# Substitutions in a minibinder against 8-oxo-dGTP diphosphatase

The target is 8-oxo-dGTP diphosphatase from Actinomycetes.

Target sequence: MEIEVVGAVIVRDGLVLCAQRGPGGEDGGRWEFPGGKVEPGESPRSALAREIQEELGCGVEVGAAVTTTRHQAARVIVLTTYWCRLTSGAPLPEEHAAIRWLPADQLDELDWAPADLPAVALVAAQAARISAGMRPLGEIS

Starting binder: SEEVKRGKKEAHDIMKPAIAARTRSRKFLLQLFKFLVPKLTEEEAVKQFQEMYDEVVGEVKADEAAQ

Backbone model:
Amino acid sequence: MEIEVVGAVIVRDGLVLCAQRGPGGEDGGRWEFPGGKVEPGESPRSALAREIQEELGCGVEVGAAVTTTRHQAARVIVLTTYWCRLTSGAPLPEEHAAIRWLPADQLDELDWAPADLPAVALVAAQAARISAGMRPLGEIS
Amino acid sequence: SEEVKRGKKEAHDIMKPAIAARTRSRKFLLQLFKFLVPKLTEEEAVKQFQEMYDEVVGEVKADEAAQ
């Protein structure tokens, strides 16, 4: 049985929000795109907005998917990351050890959780568009 | 194996835009390759990653020349 997980690539002012996992647990201390599990009866996009409000205390508009990856852990994890825009509040690391806003071409300065690496690569590939304040490719309508 | 072939296809498709944008280090891309093709040993992963990296660099250069 697969576990559906969502993550948010939150862009503000040409920068990408990066969140550091707390110590302990799987990949403790590594960086991630924040998110969580999709609950029964919940859409992936609604789950993501809920998780971001719970974890960071802010609101986001969830846009297009960045990528969907599958990997074997204890169970198969299906991770979809989404482009997001901050709509209300400012993120606070209430459940994370830290947060950082980075230009997309500097994301490899961080030690990322392995499951986030595909999304990191694809986000970084759009660094020029992000830094220019342009919408990422595939984010329209 | 079919798992390895699928993982390598996935790695190729993600690495190519990253290499074309010149925004990711070779070290980062190796870690990505290992995540997507986890059945390979360390030695196999390094060798096969290098082969794919060189192939993708060639593809990007060819695409740029055609523009």
């Amino acid at each position: 049985m697969e576990i559906e997980v969502v993550g948010a690539v939150i862009v503000r002012d040409g920068l990408v929000l990066c969140a550091q996992r707390g110590p302990g647990g799987e990949d403790g201390g590594r960086w991630e795109f924040p998110g969580g599990k999709v609950e029964p009866g919940e859409s992936p996009r609604s789950a993501l907005a809920r998780e971001i409000q719970e974890e960071l205390g802010c609101g986001v508009e969830v846009g297009a998917a960045v990528t969907t990856t599958r990997h074997q852990a204890a169970r198969v994890i299906v991770l979809t990351t989404y482009w997001c825009r901050l709509t209300s509040g400012a993120p606070l690391p209430e459940e994370h050890a830290a947060i950082r806003w980075l230009p997309a071409d500097q994301l490899d300065e961080l030690d990322w959780a392995p499951a986030d690496l595909p999304a990191v690569a694809l986000v970084a590939a759009q660094a020029a568009r992000i830094s220019a304040g342009m919408r990422p490719l595939g984010e329209i309508s | 194996s079919e798992e390895v072939k699928r993982g390598k296809k996935e790695a190729h498709d993600i690495m190519k835009p990253a290499i074309a944008a010149r925004t990711r280090s070779r070290k980062f891309l190796l870690q990505l390759f290992k995540f997507l093709v986890p059945k390979l040993t360390e030695e196999e992963a390094v060798k096969q990653f290098q082969e794919m990296y060189d192939e993708v660099v060639g593809e990007v250069k060819a695409d740029e020349a055609a523009q």

Every structure and outcome here is a model's prediction, not an experimental measurement.

## Round 1

Is the F35D variant predicted to gain or lose affinity?

Prediction: It loses a great deal against the baseline, the best design so far. Phe35, in the binder's second helix, packs against the target's His71, Pro114, Ala115 and Pro118. With aspartate, no reliable pose emerges, probably because a short, charged side chain suits this largely nonpolar patch poorly.

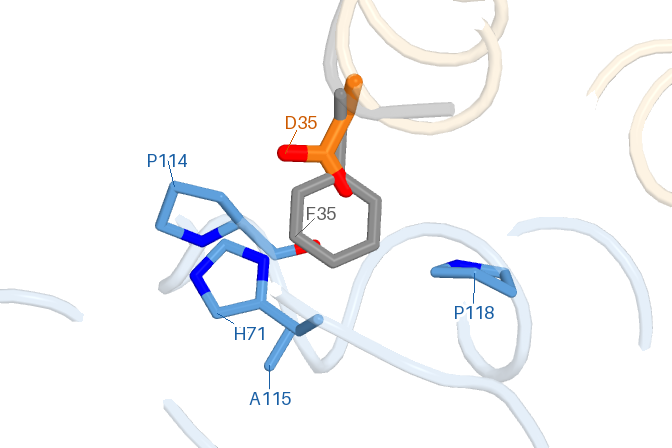
F35D beside target His71, Pro114, Ala115 and Pro118, with the old side chain gray, the new one orange and target residues blue. These views use one predicted model apiece and draw its polar contacts as dashes; the text counts only contacts that most of the models share.

## Round 2

What impact is F35R expected to have on binding strength?

Prediction: Strength falls sharply. Arginine has more reach than aspartate, yet the binder again cannot be placed confidently. The patch under Phe35 seems to reject either charge.

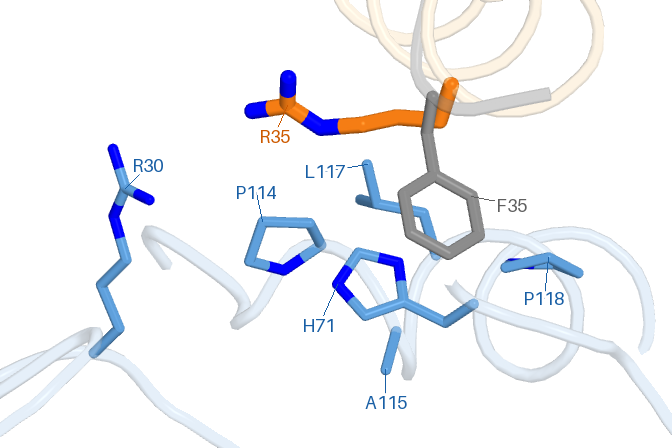
F35R near target Arg30, His71, Pro114 and Pro118.

## Round 3

Should P17V+L32K go into affinity maturation?

Prediction: No; the pair seems to undermine binding severely. Pro17, in the first helix, only grazes target Leu122 and Ala125, while Leu32, in the second, rests on Leu117 and Pro118. The variant has no dependable pose. Lysine's charge on a hydrophobic surface is a plausible cause, but neither substitution is tested alone.

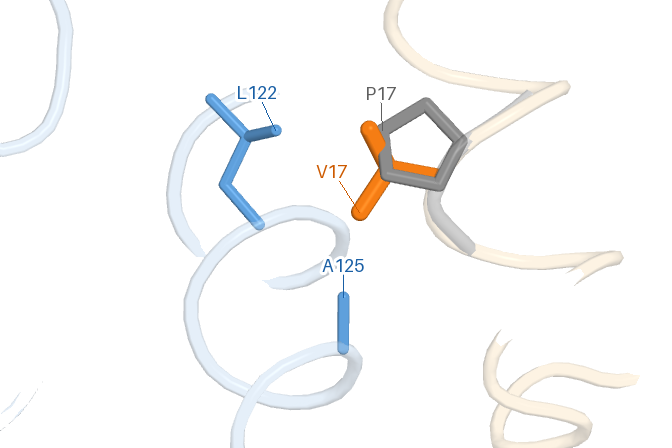
P17V, laid onto the earlier design's pose, with target Leu122 and Ala125.

## Round 4

How is R24Y+F28V predicted to affect binding?

Prediction: Very unfavourably. Arg24, in the loop between the binder's first two helices, forms a salt bridge with target Asp108; tyrosine gives this up but packs there and against Val120, Ala121 and Ala124. Phe28, in the second helix, covers target Asp108, Leu117, Val120 and Ala121, whereas valine merely brushes Leu117. The binder's Thr23 also loses its hydrogen bond to Ala124. Removing the ring at 28 may leave a gap, though the two substitutions cannot be separated.

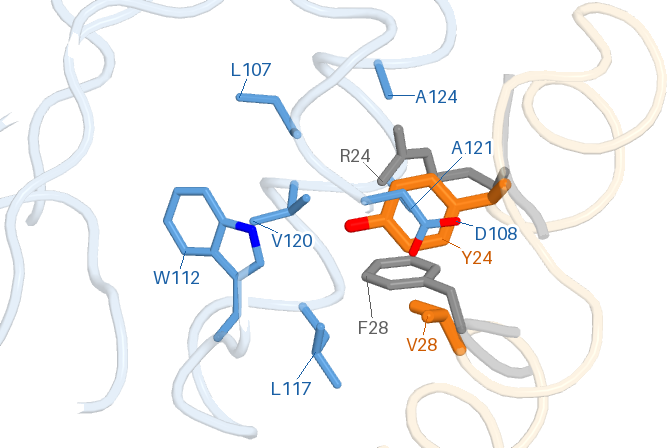
R24Y+F28V with target Asp108, Leu117, Val120, Ala121 and Ala124.

## Round 5

Is the P17I variant expected to gain or lose affinity?

Prediction: It gains, and becomes the baseline. Isoleucine packs against target Leu122, which proline scarcely reaches, and the binder's Thr23 trades contact with Asp105 for Ala125. Better hydrophobic contact is a likely reason, and replacing proline may also steady the first helix.

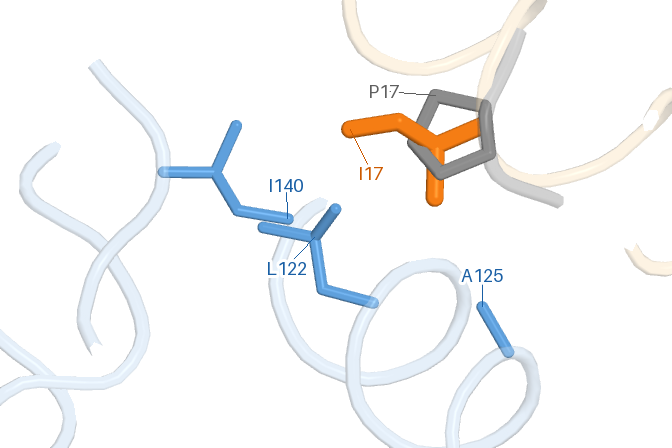
P17I with target Leu122, Ala125 and Ile140.

## Round 6

What does F35L do to predicted binding strength?

Prediction: Strength drops steeply. Leucine retains target His71, Pro114 and Pro118 but misses Ala115. Hydrophobicity alone appears insufficient; phenylalanine's broad, flat ring probably fits the prolines better.

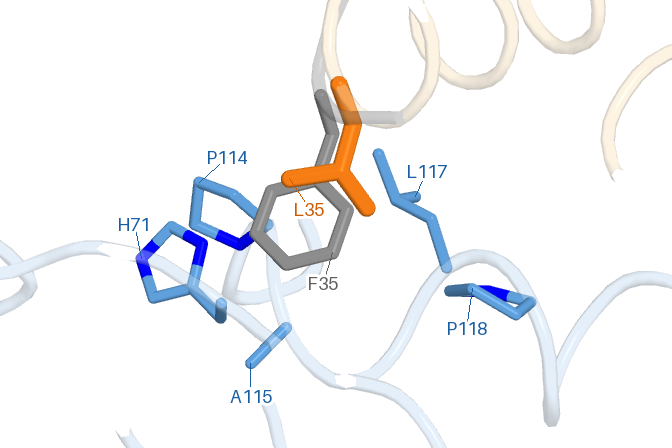
F35L with target His71, Pro114, Ala115 and Pro118.

## Round 7

Does F35Q belong in affinity maturation?

Prediction: No; it seems to weaken binding, though less than leucine does. Glutamine also misses target Ala115, but packs on Pro114 and Pro118 and hydrogen-bonds to His71. That bond may partly compensate for the missing ring.

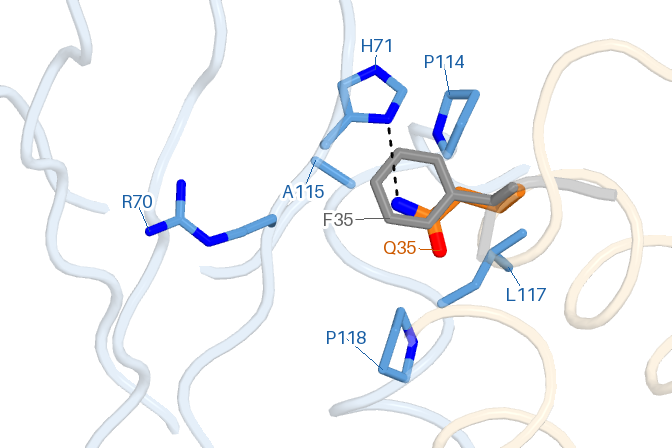
F35Q with target His71, Pro114, Ala115 and Pro118.

## Round 8

How would you characterise the modelled effect of R6L?

Prediction: Neutral; binding is about the same, and the baseline stands. Neither side chain at this first-helix position makes lasting contact with the target. The binder's Thr23 loses its packing on Ala125, at no evident cost.

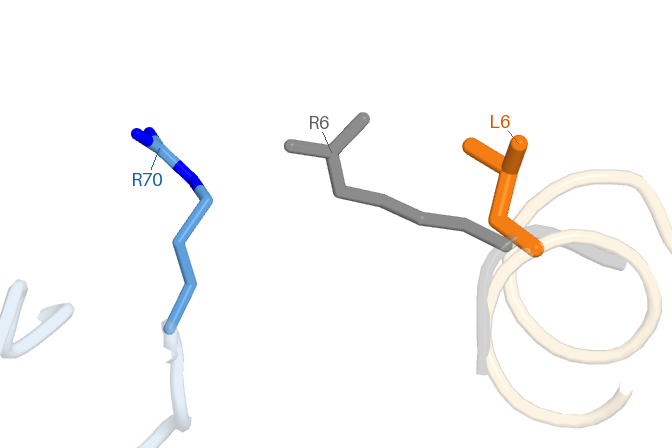
R6L near target Arg70.

## Round 9

Is the L32Y variant predicted to gain or lose affinity?

Prediction: It loses heavily. Tyrosine meets target Leu117 and Pro118 as leucine does, but the pose shifts and the binder's Phe35 comes away from Ala115 and Pro118. The larger side chain apparently cannot fit without displacing its neighbour.

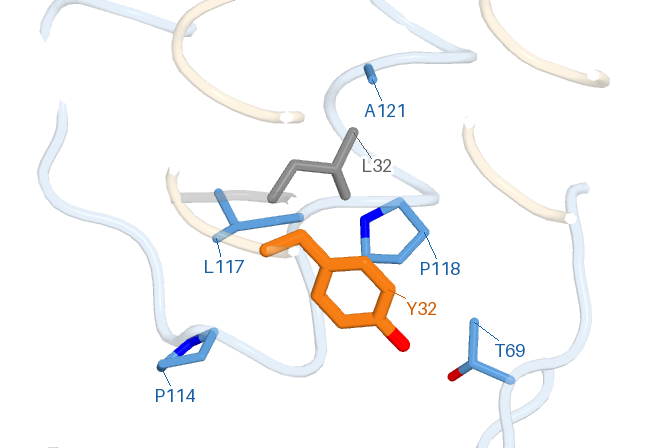
L32Y with target Pro114, Leu117, Pro118 and Ala121.

## Round 10

What is the expected impact of G7K+L36F on binding strength?

Prediction: Strength increases, and both substitutions join the baseline. Phe36, in the second helix, packs on target Pro118, which leucine hardly touches. Position 7, in the first helix, makes no persistent contact as either residue. The binder's Ile14 picks up Ala121, Thr23 moves its packing from Ala124 and Ala125 to Asp108, and the Arg24 backbone hydrogen-bonds to Asp108. The added ring may help, but so may replacing a flexible glycine in a helix.

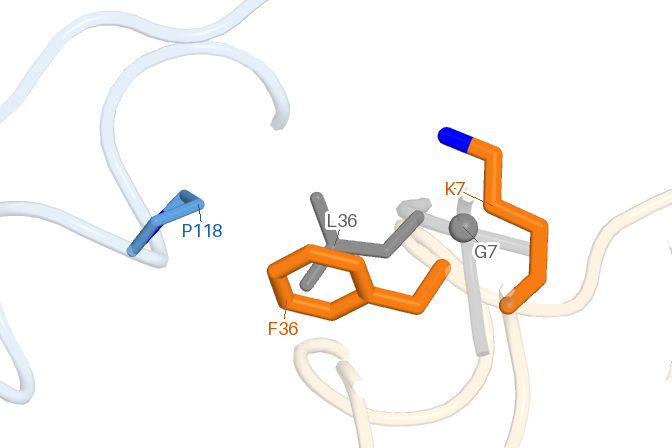
G7K+L36F with target Pro118.

## Round 11

Should R24V go into affinity maturation?

Prediction: Yes; it seems to boost binding and enters the baseline. Arg24's link to target Asp108 is by now a backbone hydrogen bond, and valine packs against that residue instead. The binder's Thr23 regains packing and a hydrogen bond at Ala124, and Lys7 bonds to the backbone of target Arg70. Ile14 leaves Ala121, and Thr23 and Ser25 stop packing on Asp108. A compact side chain may let the loop seat better.

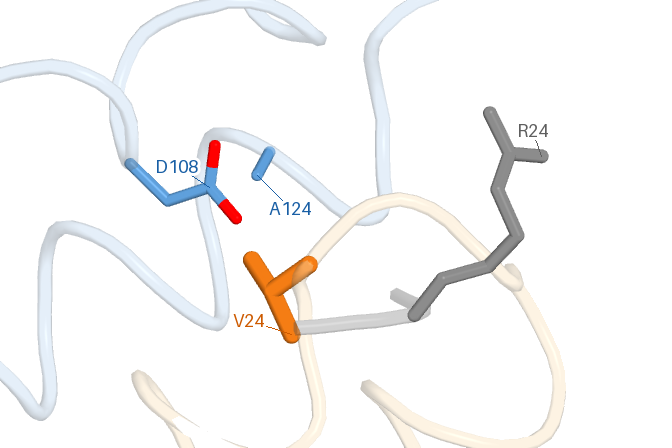
R24V, with the old binder laid onto the new pose, beside target Asp108 and Ala124.

## Round 12

How is A18F+F35L predicted to affect binding?

Prediction: Binding suffers badly. Ala18, in the first helix, lies just within reach of target Ala121, and Phe35 occupies its usual patch; the variant yields no trustworthy pose. F35L is damaging alone in round 6, so A18F evidently fails to rescue it, while its own effect remains unknown.

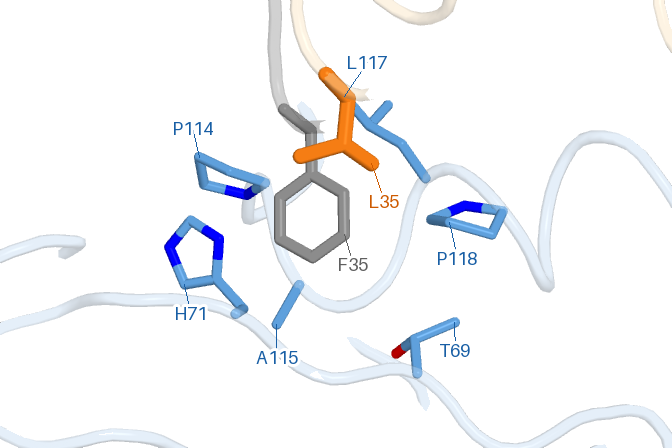
F35L with target Thr69, His71, Pro114 and Pro118.

## Round 13

Is the T23L+V24Y variant expected to gain or lose affinity?

Prediction: It loses substantially. Leu23 keeps threonine's packing on target Asp105 and Ala124 but forfeits its hydrogen bonds to the backbone of Ala124 and Ala125. Tyr24 adds packing on Ala121 and Ala124 and bonds to the backbone of Val120 and Ala121. These additions may not make up for threonine's hydroxyl, or tyrosine, also present in round 4, may be too bulky for the loop.

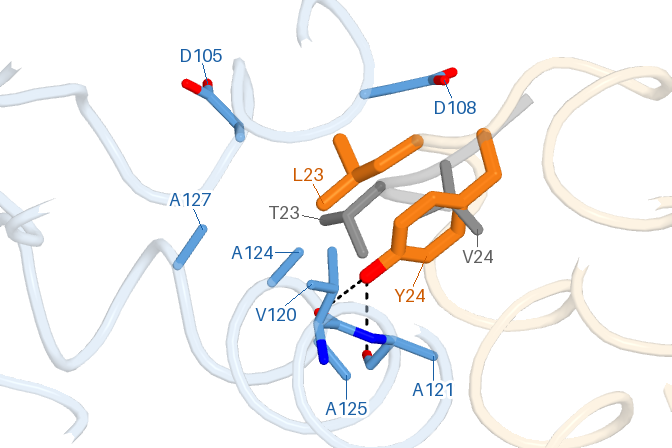
T23L+V24Y with target Asp105, Asp108, Ala121, Ala124 and Ala125.

## Round 14

What do Q50N+A62E do to predicted binding strength?

Prediction: Strength is essentially unaffected, and neither is kept. Both positions lie in the binder's third helix and have no sustained target contact before or after, which probably explains the tolerance.

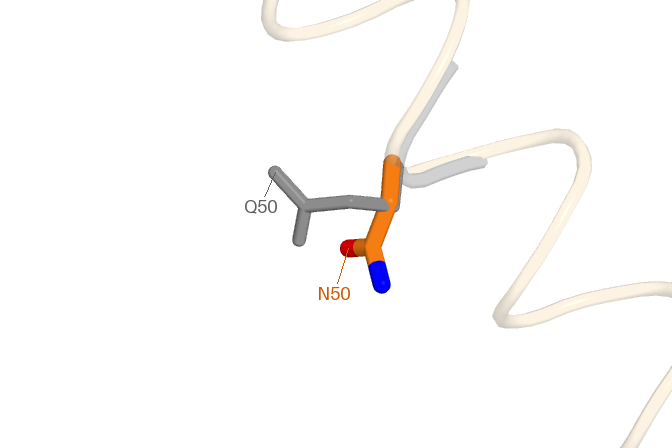
Q50N, with no target residue close enough to draw.

## Round 15

Does I14Y+A21L belong in affinity maturation?

Prediction: No; the pair seems to weaken binding. In the first helix, Tyr14 preserves isoleucine's packing on target Pro118 and Leu122 and adds packing and a hydrogen bond at Thr67. Leu21 rests on Ala125, as alanine does. The contacts do not explain the decline.

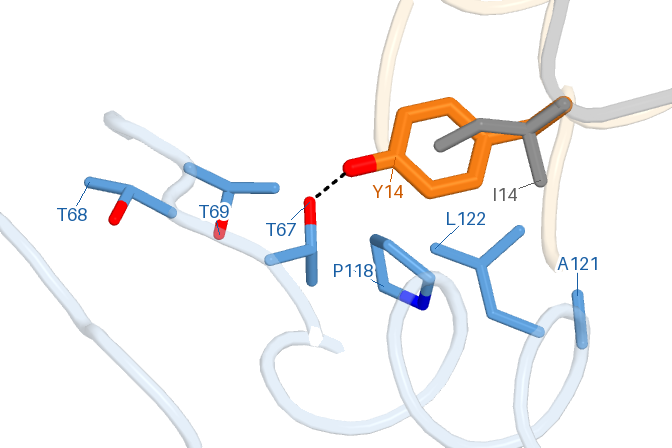
I14Y with target Thr67, Pro118 and Leu122.

## Round 16

How would you characterise the modelled effect of S25N?

Prediction: Neutral; binding barely changes, so serine stays. This binder loop residue hydrogen-bonds to target Asp108 through both backbone and side chain. Asparagine does likewise, and its extra packing brings no clear benefit.

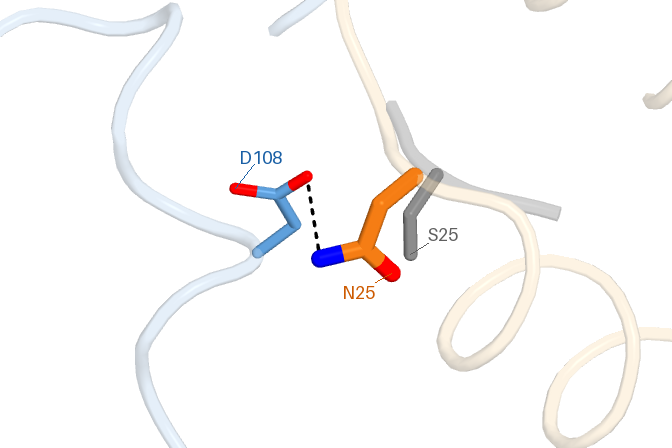
S25N with target Asp108.

## Round 17

Is the F28R variant predicted to gain or lose affinity?

Prediction: It loses affinity. Arginine forms a salt bridge with target Asp108, bonds to the backbone of Asp108 and Leu110, and still packs on Leu117. However, it abandons Val120 and Ala121, suggesting that the ring's hydrophobic coverage is worth more than these polar links.

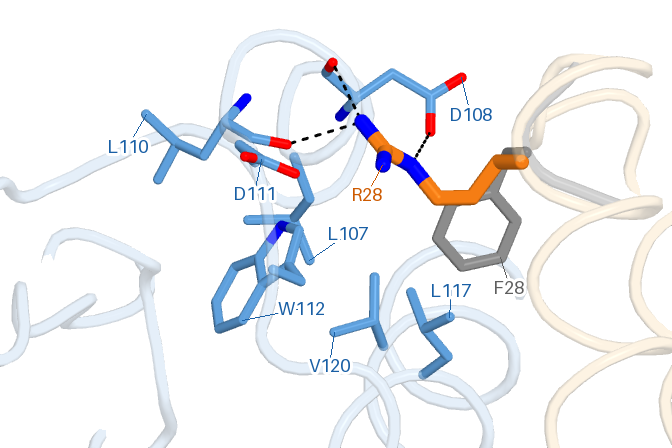
F28R with target Asp108, Leu110, Leu117 and Val120.

## Round 18

What impact is S25R expected to have on binding strength?

Prediction: Little or none, and the baseline is unchanged. Arginine keeps the binder's backbone hydrogen bond to target Asp108 and adds salt bridges to Asp108 and Glu109. These may be too exposed to water to contribute much.

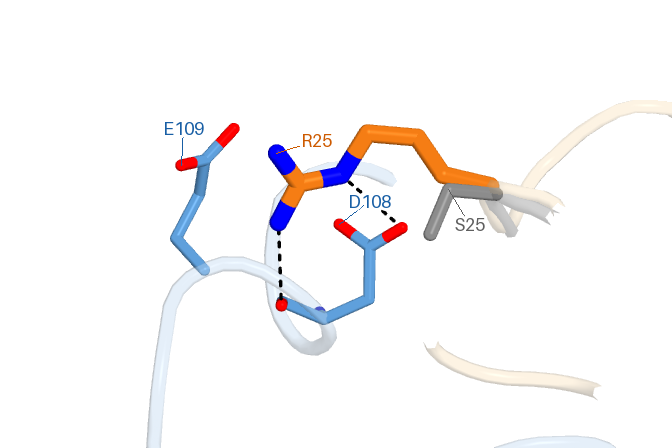
S25R with target Asp108 and Glu109.

## What this target wants from a binder

The best design comes from round 11 and carries G7K+P17I+R24V+L36F. It has a confidently modelled interface and is predicted to bind far better than the starting design.

Final binder: SEEVKRKKKEAHDIMKIAIAARTVSRKFLLQLFKFFVPKLTEEEAVKQFQEMYDEVVGEVKADEAAQ

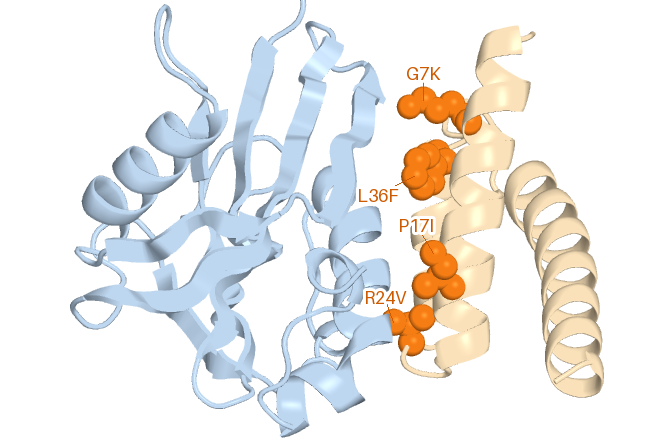
The final complex, with the target pale blue, the binder pale orange and side chains that differ from the start as orange spheres.

The predictions favour hydrophobic coverage of the target's helical surface from Pro114 to Ala125. The binder's second helix supplies the core: Phe35 against His71 and the prolines, Leu32 on Leu117 and Pro118, and Phe28 reaching Val120 and Ala121. Phe36 extends this over Pro118, although its benefit is seen only together with Lys7. From the first helix, Ile14 and Ile17 meet target Leu122, and Ala21 meets Ala125.

In the binder's loop, the predictions favour compact Val24 and keeping Thr23, which hydrogen-bonds to the target backbone. Position 25 accepts serine, asparagine or arginine, all of which keep the backbone bond to target Asp108.

They argue against losing the ring at 35, placing charge at 28 or 35, and enlarging Leu32 to tyrosine. Added salt bridges bring no predicted gain, nor do the substitutions tried at the noncontacting positions 6, 50 and 62.